# A nanobody against Enhancer of rudimentary homolog

This site on Enhancer of rudimentary homolog, from flowering plants (Mesangiospermae), posed a mixed chemical problem. Its helices set leucines and isoleucines among acidic and basic side chains, while an adjoining strand offered backbone groups for hydrogen bonding. A nanobody had to cover the greasy surface without leaving the polar groups stranded.

Target sequence: MAGRHTIILMQPSQNRASRTFMDYNSINHALDGICGLYERKIRDINPMVPNITYDISDLYNFIDGLADISALVFDHSIQAFLPYDRQWIKQKLFQHLKKLSQR

Starting nanobody: QVQLVESGGGLVQPGGSLRLSCAASGFTLSDIYMTWVRQAPGKGPEWIADITPELISLRDDSTKGRFTISRDNAKNTLYLQMTSLKPEDTALYYCTAAKRRFGGSDGEPEYRGPGTQVTVSS

Here is the predicted structure of the unmutated complex.
Amino acid sequence: MAGRHTIILMQPSQNRASRTFMDYNSINHALDGICGLYERKIRDINPMVPNITYDISDLYNFIDGLADISALVFDHSIQAFLPYDRQWIKQKLFQHLKKLSQR
Amino acid sequence: QVQLVESGGGLVQPGGSLRLSCAASGFTLSDIYMTWVRQAPGKGPEWIADITPELISLRDDSTKGRFTISRDNAKNTLYLQMTSLKPEDTALYYCTAAKRRFGGSDGEPEYRGPGTQVTVSS
């Protein structure tokens, strides 16, 4: 089944000029993209640390620290994007990490 | 041909330590996400941690402070250092490799090894 086109809407800081979006072919690519944003941040902060470890709670803290984040996910049955909030994104990250282990 | 082979399992007493290895051959590890997964008898697989080619690791909270994932790209080897082992850690431990963290569900190839048994018992 083709993935559901997913757009992440994000405002990293209280400055409205920081608003951006990221476009992905699927929910899973979007979730990987969110992990990648956090990973780039921790690498930038710790450029001399060769091995960095984080856990799900660190990722949640990163997401909670964003001024705003939401997702638009294309729903083929209505031919439209449906909006999802920050808590949905966090739940999907958790579910997909655990679902990966069930394969 | 791509191959993953785990080693380092065995019988260990509670509180003990083990270091698991996963040797990779038949591909280059650049851009490859590697993962440790375990499966206890009668249970589904349980994800433990993954690590990026840039040596950034995401770890499940349940083993935080006891298990550490690492990789040596020069040796094409993934490691899992386990400490403070408990009987509930008894499982078959195996590694996986994929081009993306969530790649197997999006049609990208995912490779896995046969696993190494860890038994924690007094």

Every structure and outcome here came from a computational prediction, with nothing measured at the bench. Each step was compared with the parent, the best design up to that point. Residues are numbered sequentially along each chain, without an antibody numbering scheme.

## The CDRs facing the helices

Step 1 combined F102→E and D106→Y in CDR3, for a large predicted loss. The binder's F102 had rested against target N28, L31, D32, H96 and L97, while its D106 had hydrogen-bonded to target S26 and N28. The variant could not be placed reliably. A carboxylate would plausibly be unwelcome beside leucines and an aspartate, but the two mutations were not separated.

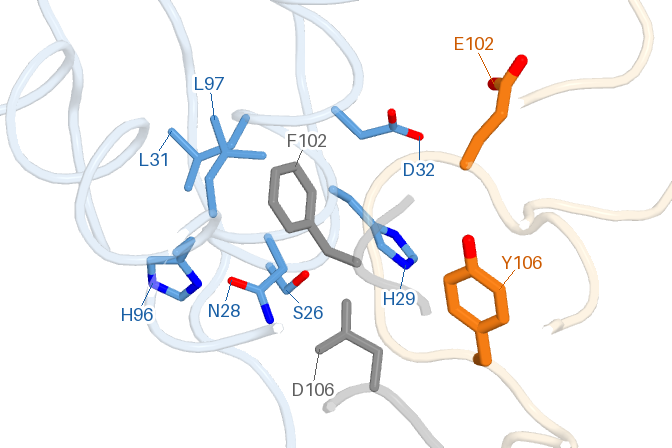
F102→E and D106→Y overlaid on the parent's pose, with old side chains gray, new ones orange, and target S26, N28, H29, L31, D32, H96 and L97 blue. Each close-up shows one of several predicted models, with close polar atoms joined by dashes; the description keeps to bonds found in a majority of the models.

In step 2, T52→E in CDR2 ranked far lower. The threonine had only grazed target E39, yet its replacement left no dependable pose. The longer glutamate may have brought two negative charges together.

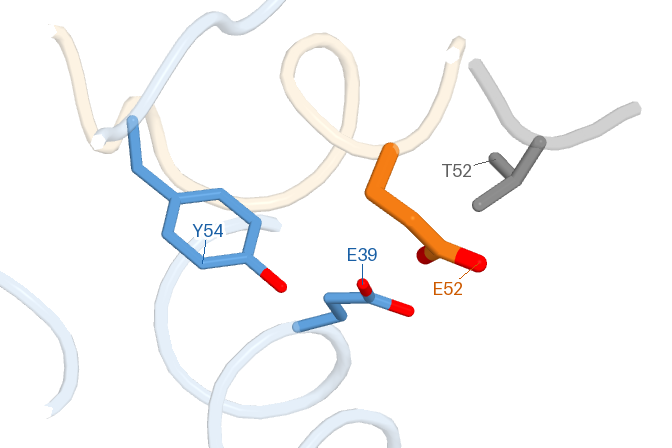
T52→E overlaid on the parent's pose, with target E39 and Y54.

Step 3, R100→L in CDR3, left the ranking essentially unchanged. The arginine had leaned on target H29, whereas leucine found no regular partner. The salt bridge from binder R101 to target D32 also went, as did hydrogen bonds from binder S105 and D106 to target N28 and S26, respectively. These contacts appeared dispensable in this parent, which was retained.

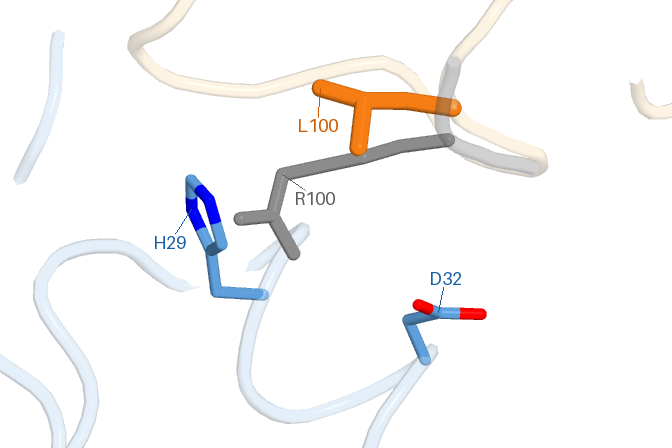
R100→L beside target H29 and D32.

Next door, R101→Y in step 4 was predicted to impair binding severely. The arginine had formed salt bridges with target D32 and E39 and lain against target C35. With tyrosine, no convincing complex emerged, probably because a neutral ring could not complement this acidic stretch of helix.

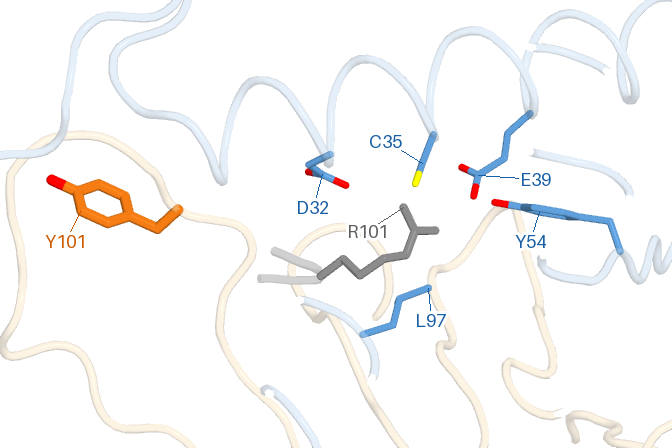
R101→Y superposed on the parent's pose, with target D32, C35, E39, Y54 and L97.

Step 5 made Y33→H in CDR1 and brought a large predicted loss. The tyrosine had made only glancing contact with target D32, and the histidine variant had no trustworthy placement. So faint a contact did not explain the result, although the larger ring may have supported the neighbouring binder loops.

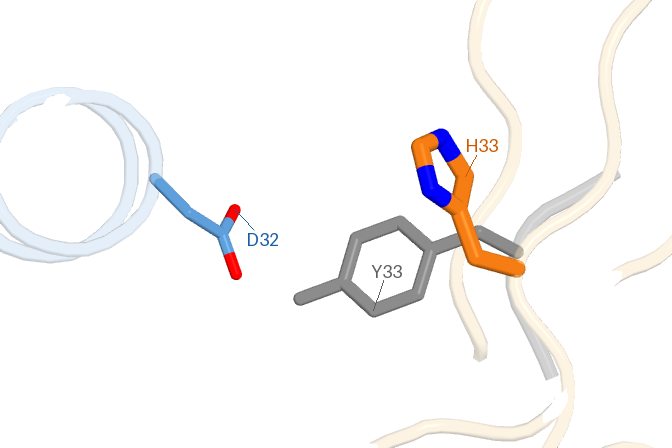
Y33→H overlaid on the parent's pose, with target D32.

## CDR3 and its surroundings

G107→D in CDR3, step 6, gave a predicted gain and was carried forward. Neither residue touched the target consistently. Elsewhere, binder W47 reached target L100, binder F102 gained a backbone hydrogen bond to target D32, and binder E110 met target R103. Meanwhile binder R101 let go of target D32 and C35, and binder S105 of target N28. Replacing a flexible glycine may have favored a loop shape that seated better.

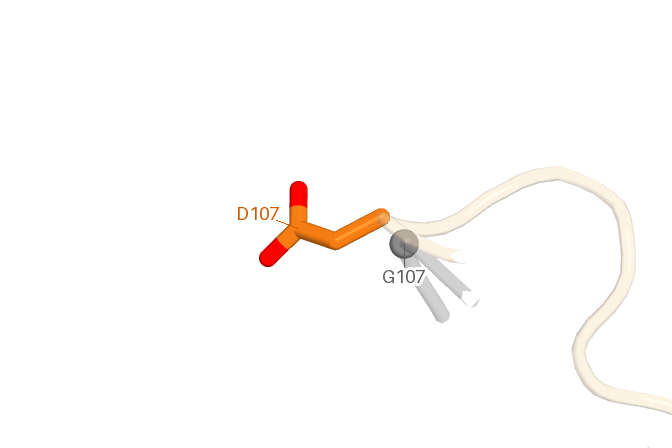
G107→D, with no target residue near enough to draw.

In step 7, R101→F ranked far below the new parent. The salt bridge to target E39 gave way to a ring contact with target H29, and the pose shifted. Binder R100 lost its hold on target H29, and binder R59 its backbone pairing with target I56. As with tyrosine, an aromatic ring seemed a poor substitute for the positive charge.

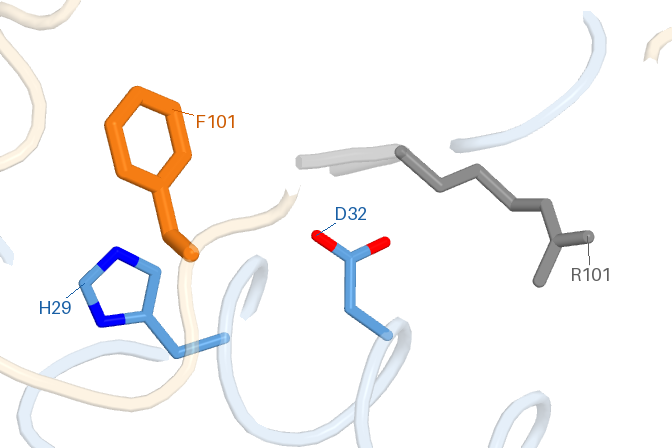
R101→F near target H29 and D32, with the parent laid onto the new pose.

Step 8, R100→N, produced a predicted loss. In this parent the arginine both touched and hydrogen-bonded to target H29, while asparagine merely brushed target D32. Binder framework residues V37 and P45 came away from target S101, despite new contacts with target K98 and K99. Since leucine had been tolerated earlier, that rearrangement may have mattered more than the missing arginine.

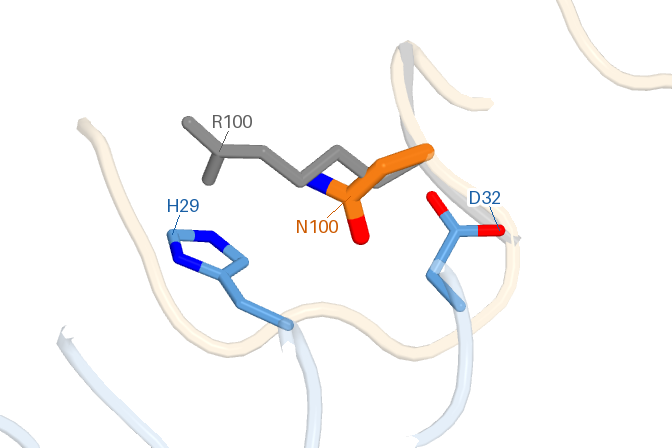
R100→N with target H29 and D32.

## CDR2 along the target strand

Step 9 paired T52→Y with R59→W in CDR2 and was predicted to impair binding greatly. Binder T52 had just reached target E39. Binder R59 had lain against target T53, paired its backbone with target Y54 and I56, and formed a salt bridge with target D55. No reliable pose remained, and either bulky ring could have disturbed the fit.

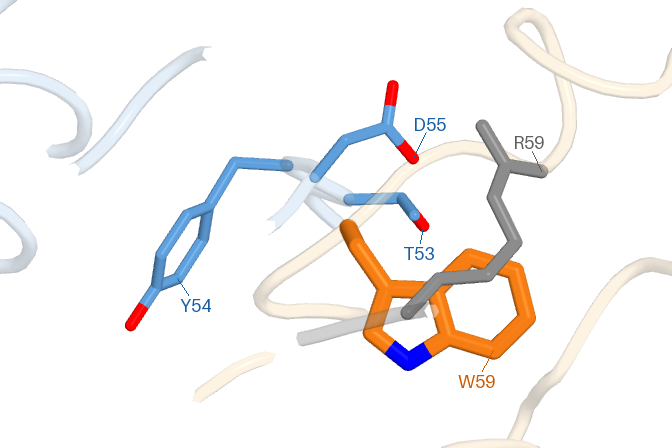
R59→W overlaid on the parent's pose, with target T53, Y54 and D55.

A large predicted loss also followed L58→W in CDR2 with R100→T in CDR3, in step 10. The leucine had nestled among target Y54, D55, I56 and L97. Tryptophan exchanged target I56 for K98, and threonine made no lasting contact in place of those with target H29. Framework contacts with target I56 and S101 disappeared too. The indole may have wedged the surfaces apart, though its effect was not isolated.

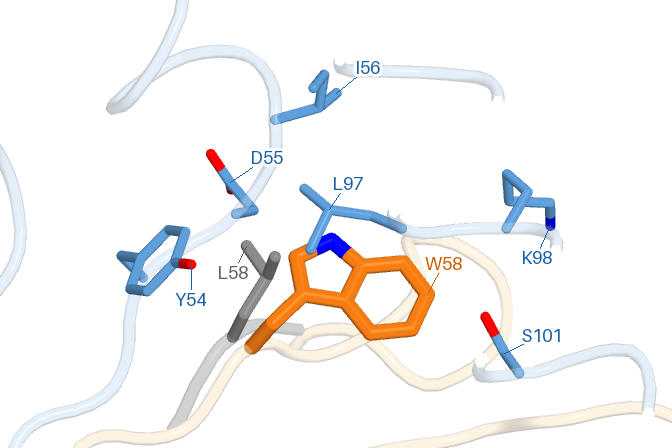
L58→W among target Y54, D55, I56, L97, K98 and S101.

With S57→D in CDR2, step 11 ranked far lower. The serine had sat against target T53 and made backbone hydrogen bonds with target I52 and Y54, as adjacent strands do in a sheet. The variant's placement was uncertain. Aspartate has the same backbone groups, but its charge and low preference for strands may have undermined the pairing.

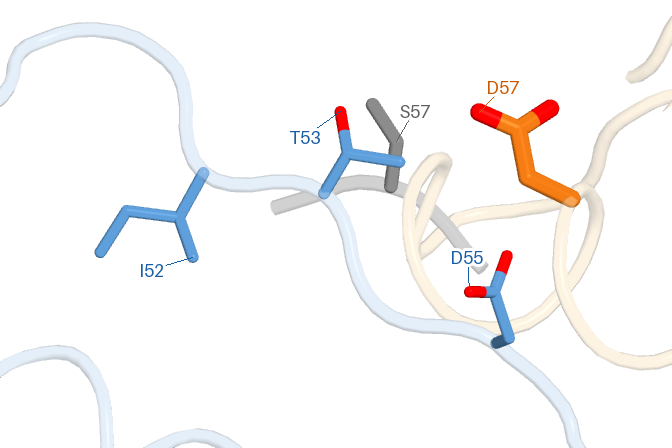
S57→D superposed on the parent's pose, with target I52, T53 and D55.

## CDR3 against the helical face

Step 12, D106→I in CDR3, was predicted to impair binding. The aspartate had no persistent target contact in this parent, whereas isoleucine touched target K99 and paired with its backbone. However, binder V37 and P45 lost target S101, as in step 8. The new loop contact apparently came at the expense of the framework's seating.

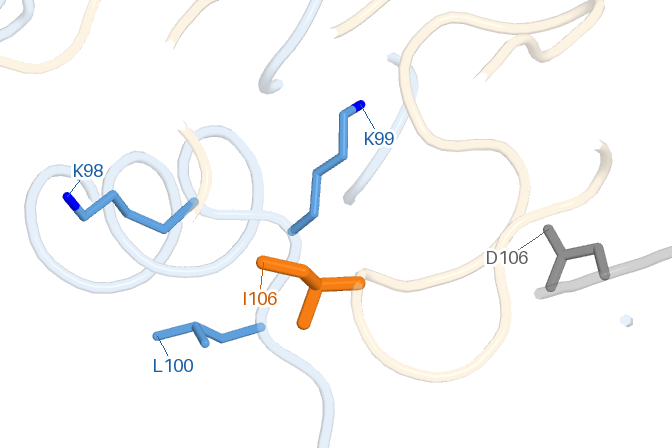
D106→I near target K98, K99 and L100, with the parent laid onto the new pose.

F102→N, in step 13, resulted in a large predicted loss. The phenylalanine had been surrounded by target N28, L31, D32, C35, L93, H96 and L97, with backbone hydrogen bonds to N28 and D32. Asparagine yielded no credible pose. A small polar amide presumably could not fill this largely hydrophobic pocket, a reading consistent with step 1.

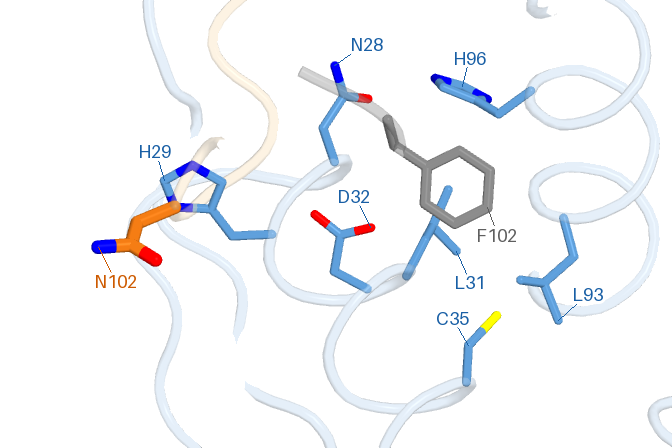
F102→N overlaid on the parent's pose, with target N28, H29, L31, D32, C35, L93 and H96.

## The CDR2 turn and CDR1

In step 14, E54→W in CDR2 ranked far below the parent. The glutamate residue had shared a backbone hydrogen bond with target R43, and the variant could not be positioned with confidence. That bond alone did not explain a side-chain preference, though an acid may suit the neighbourhood of an arginine.

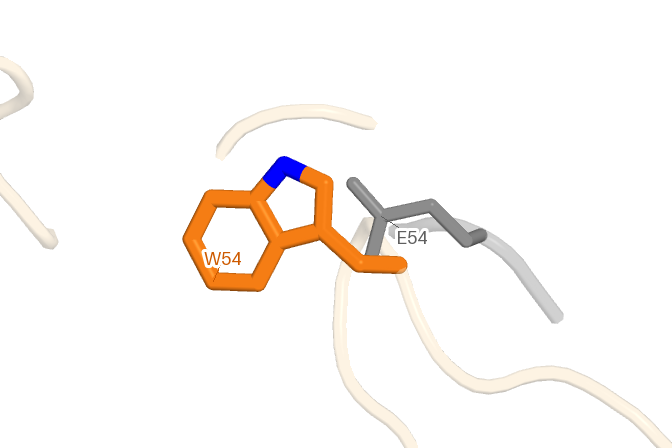
E54→W overlaid on the parent's pose, with no target residue close enough to show.

Step 15 joined L55→G in CDR2 with R100→S in CDR3, ranked higher, and supplied the next parent. The leucine had touched target N51 and paired with the backbone of target I52, which glycine only skimmed. Serine traded the arginine's contacts with target H29 for a backbone hydrogen bond to target R103, and binder G103 gained one to target D32. Smaller residues may have let the loops settle, but neither mutation could be credited alone.

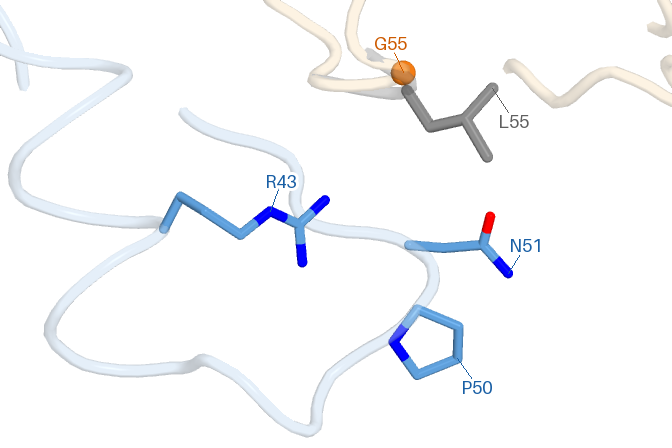
L55→G beside target R43, P50 and N51.

I32→Y in CDR1, step 16, was predicted to improve binding and was kept. Neither side chain engaged the target steadily. Binder L58 actually lost contact with target I56, and binder R59 its salt bridge to target D55, so the contacts left this gain unexplained.

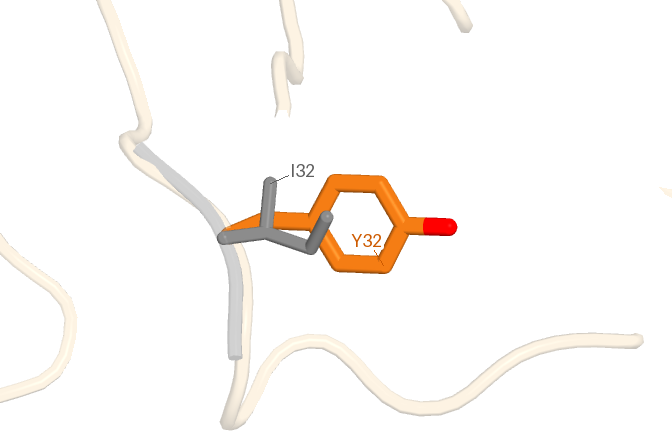
I32→Y, with no target residue within drawing range.

## The strand edge and the CDR3 tip

Step 17 introduced E54→L and L58→I in CDR2, at a large predicted loss. Binder L54 lacked the backbone hydrogen bond to target R43 and scarcely reached that residue or target P50. Binder I58 kept target Y54 and L97 but exchanged D55 for I56. Added contacts, including binder F102 with target L93, did not compensate. Removing the acid or changing the side-chain branching could each have been responsible.

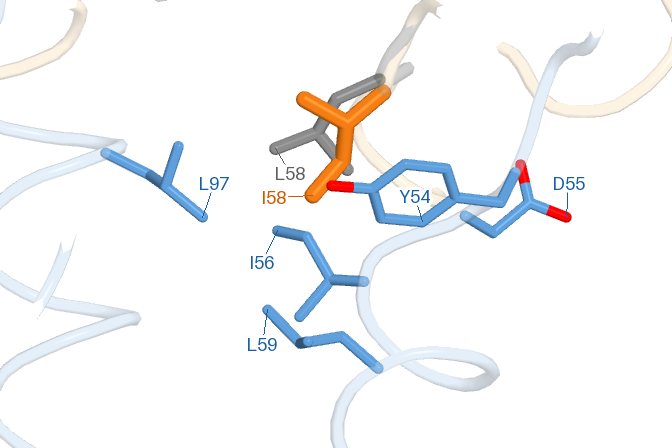
L58→I among target Y54, D55, I56, L59 and L97.

In step 18, G55→Q ranked about level with the parent, so glycine stayed. The glycine had hovered at the edge of target R43, P50, N51 and I52. Glutamine restored backbone pairing with target I52, and binder L58 and R59 regained contacts around target D55 and I56. These extra contacts brought no evident benefit, and glycine seemed not to be essential here.

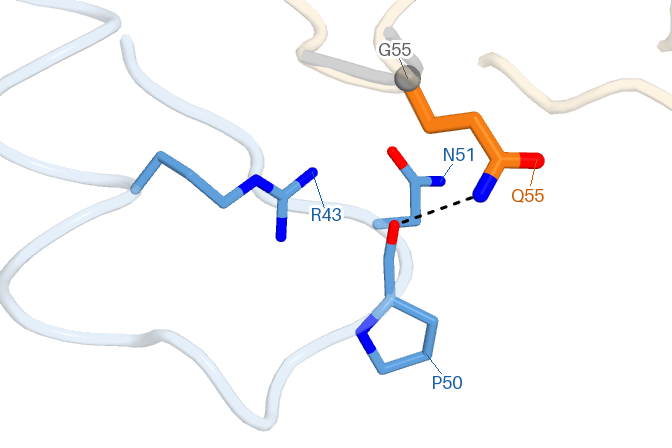
G55→Q with target R43, P50 and N51.

Step 19, G103→Y in CDR3, was predicted to impair binding sharply. The glycine had made a backbone hydrogen bond to target D32, whereas tyrosine only brushed target N28 and L100. Binder F102 also lost its bond to target D32, and binder P45 left target S101, despite some gains around target D55 and I56. The loop probably needed glycine's small size or flexibility to approach the helix.

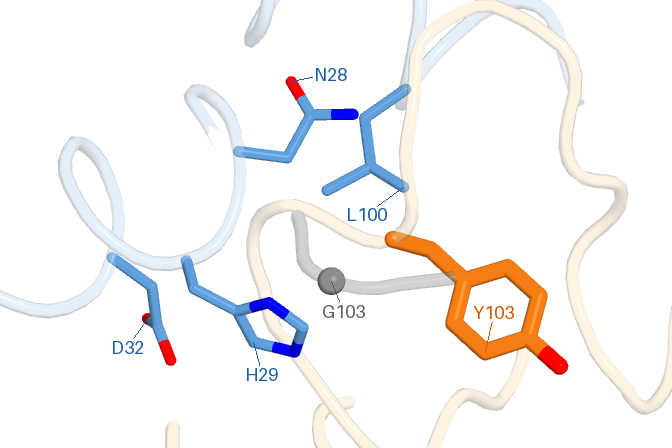
G103→Y near target N28, H29, D32 and L100.

## The interface as a whole

The best design was the one from step 16, carrying I32→Y, L55→G, R100→S and G107→D. It ranked far above the start, and its interface was predicted with confidence.

Final nanobody: QVQLVESGGGLVQPGGSLRLSCAASGFTLSDYYMTWVRQAPGKGPEWIADITPEGISLRDDSTKGRFTISRDNAKNTLYLQMTSLKPEDTALYYCTAAKSRFGGSDDEPEYRGPGTQVTVSS

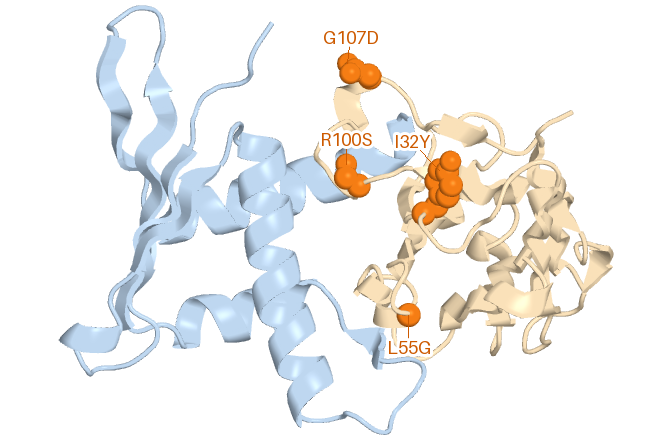
The final complex, with the target pale blue, the binder pale orange and side chains that differ from the start as orange spheres.

The predictions favored a binder that held this target in three places. In CDR3, they favored the positive charge of R101 opposite target E39, the hydrophobic ring of F102 against target L31, H96 and L97, and a compact G103 beside target D32. In CDR2, they favored a small, neutral S57 and the backbone of R59 pairing with the target strand, with L58 against target Y54 and L97 and E54 near target R43. Binder positions 58 and 59, however, were changed only alongside other mutations. In the framework, hydrophobic V37, P45 and W47 covered the target helix around S101, while binder D60 and K64 paired with target K98 and D55. These were never mutated, but several lower-ranked variants lost contact with target S101.

The predictions argued against aromatic rings at binder positions 54, 101 and 103, polar replacements for F102, acids at 52 or 57, and histidine in place of Y33. They favored keeping the central side chains and adjusting their periphery, with tyrosine at 32, aspartate at 107, and glycine at 55 together with serine at 100.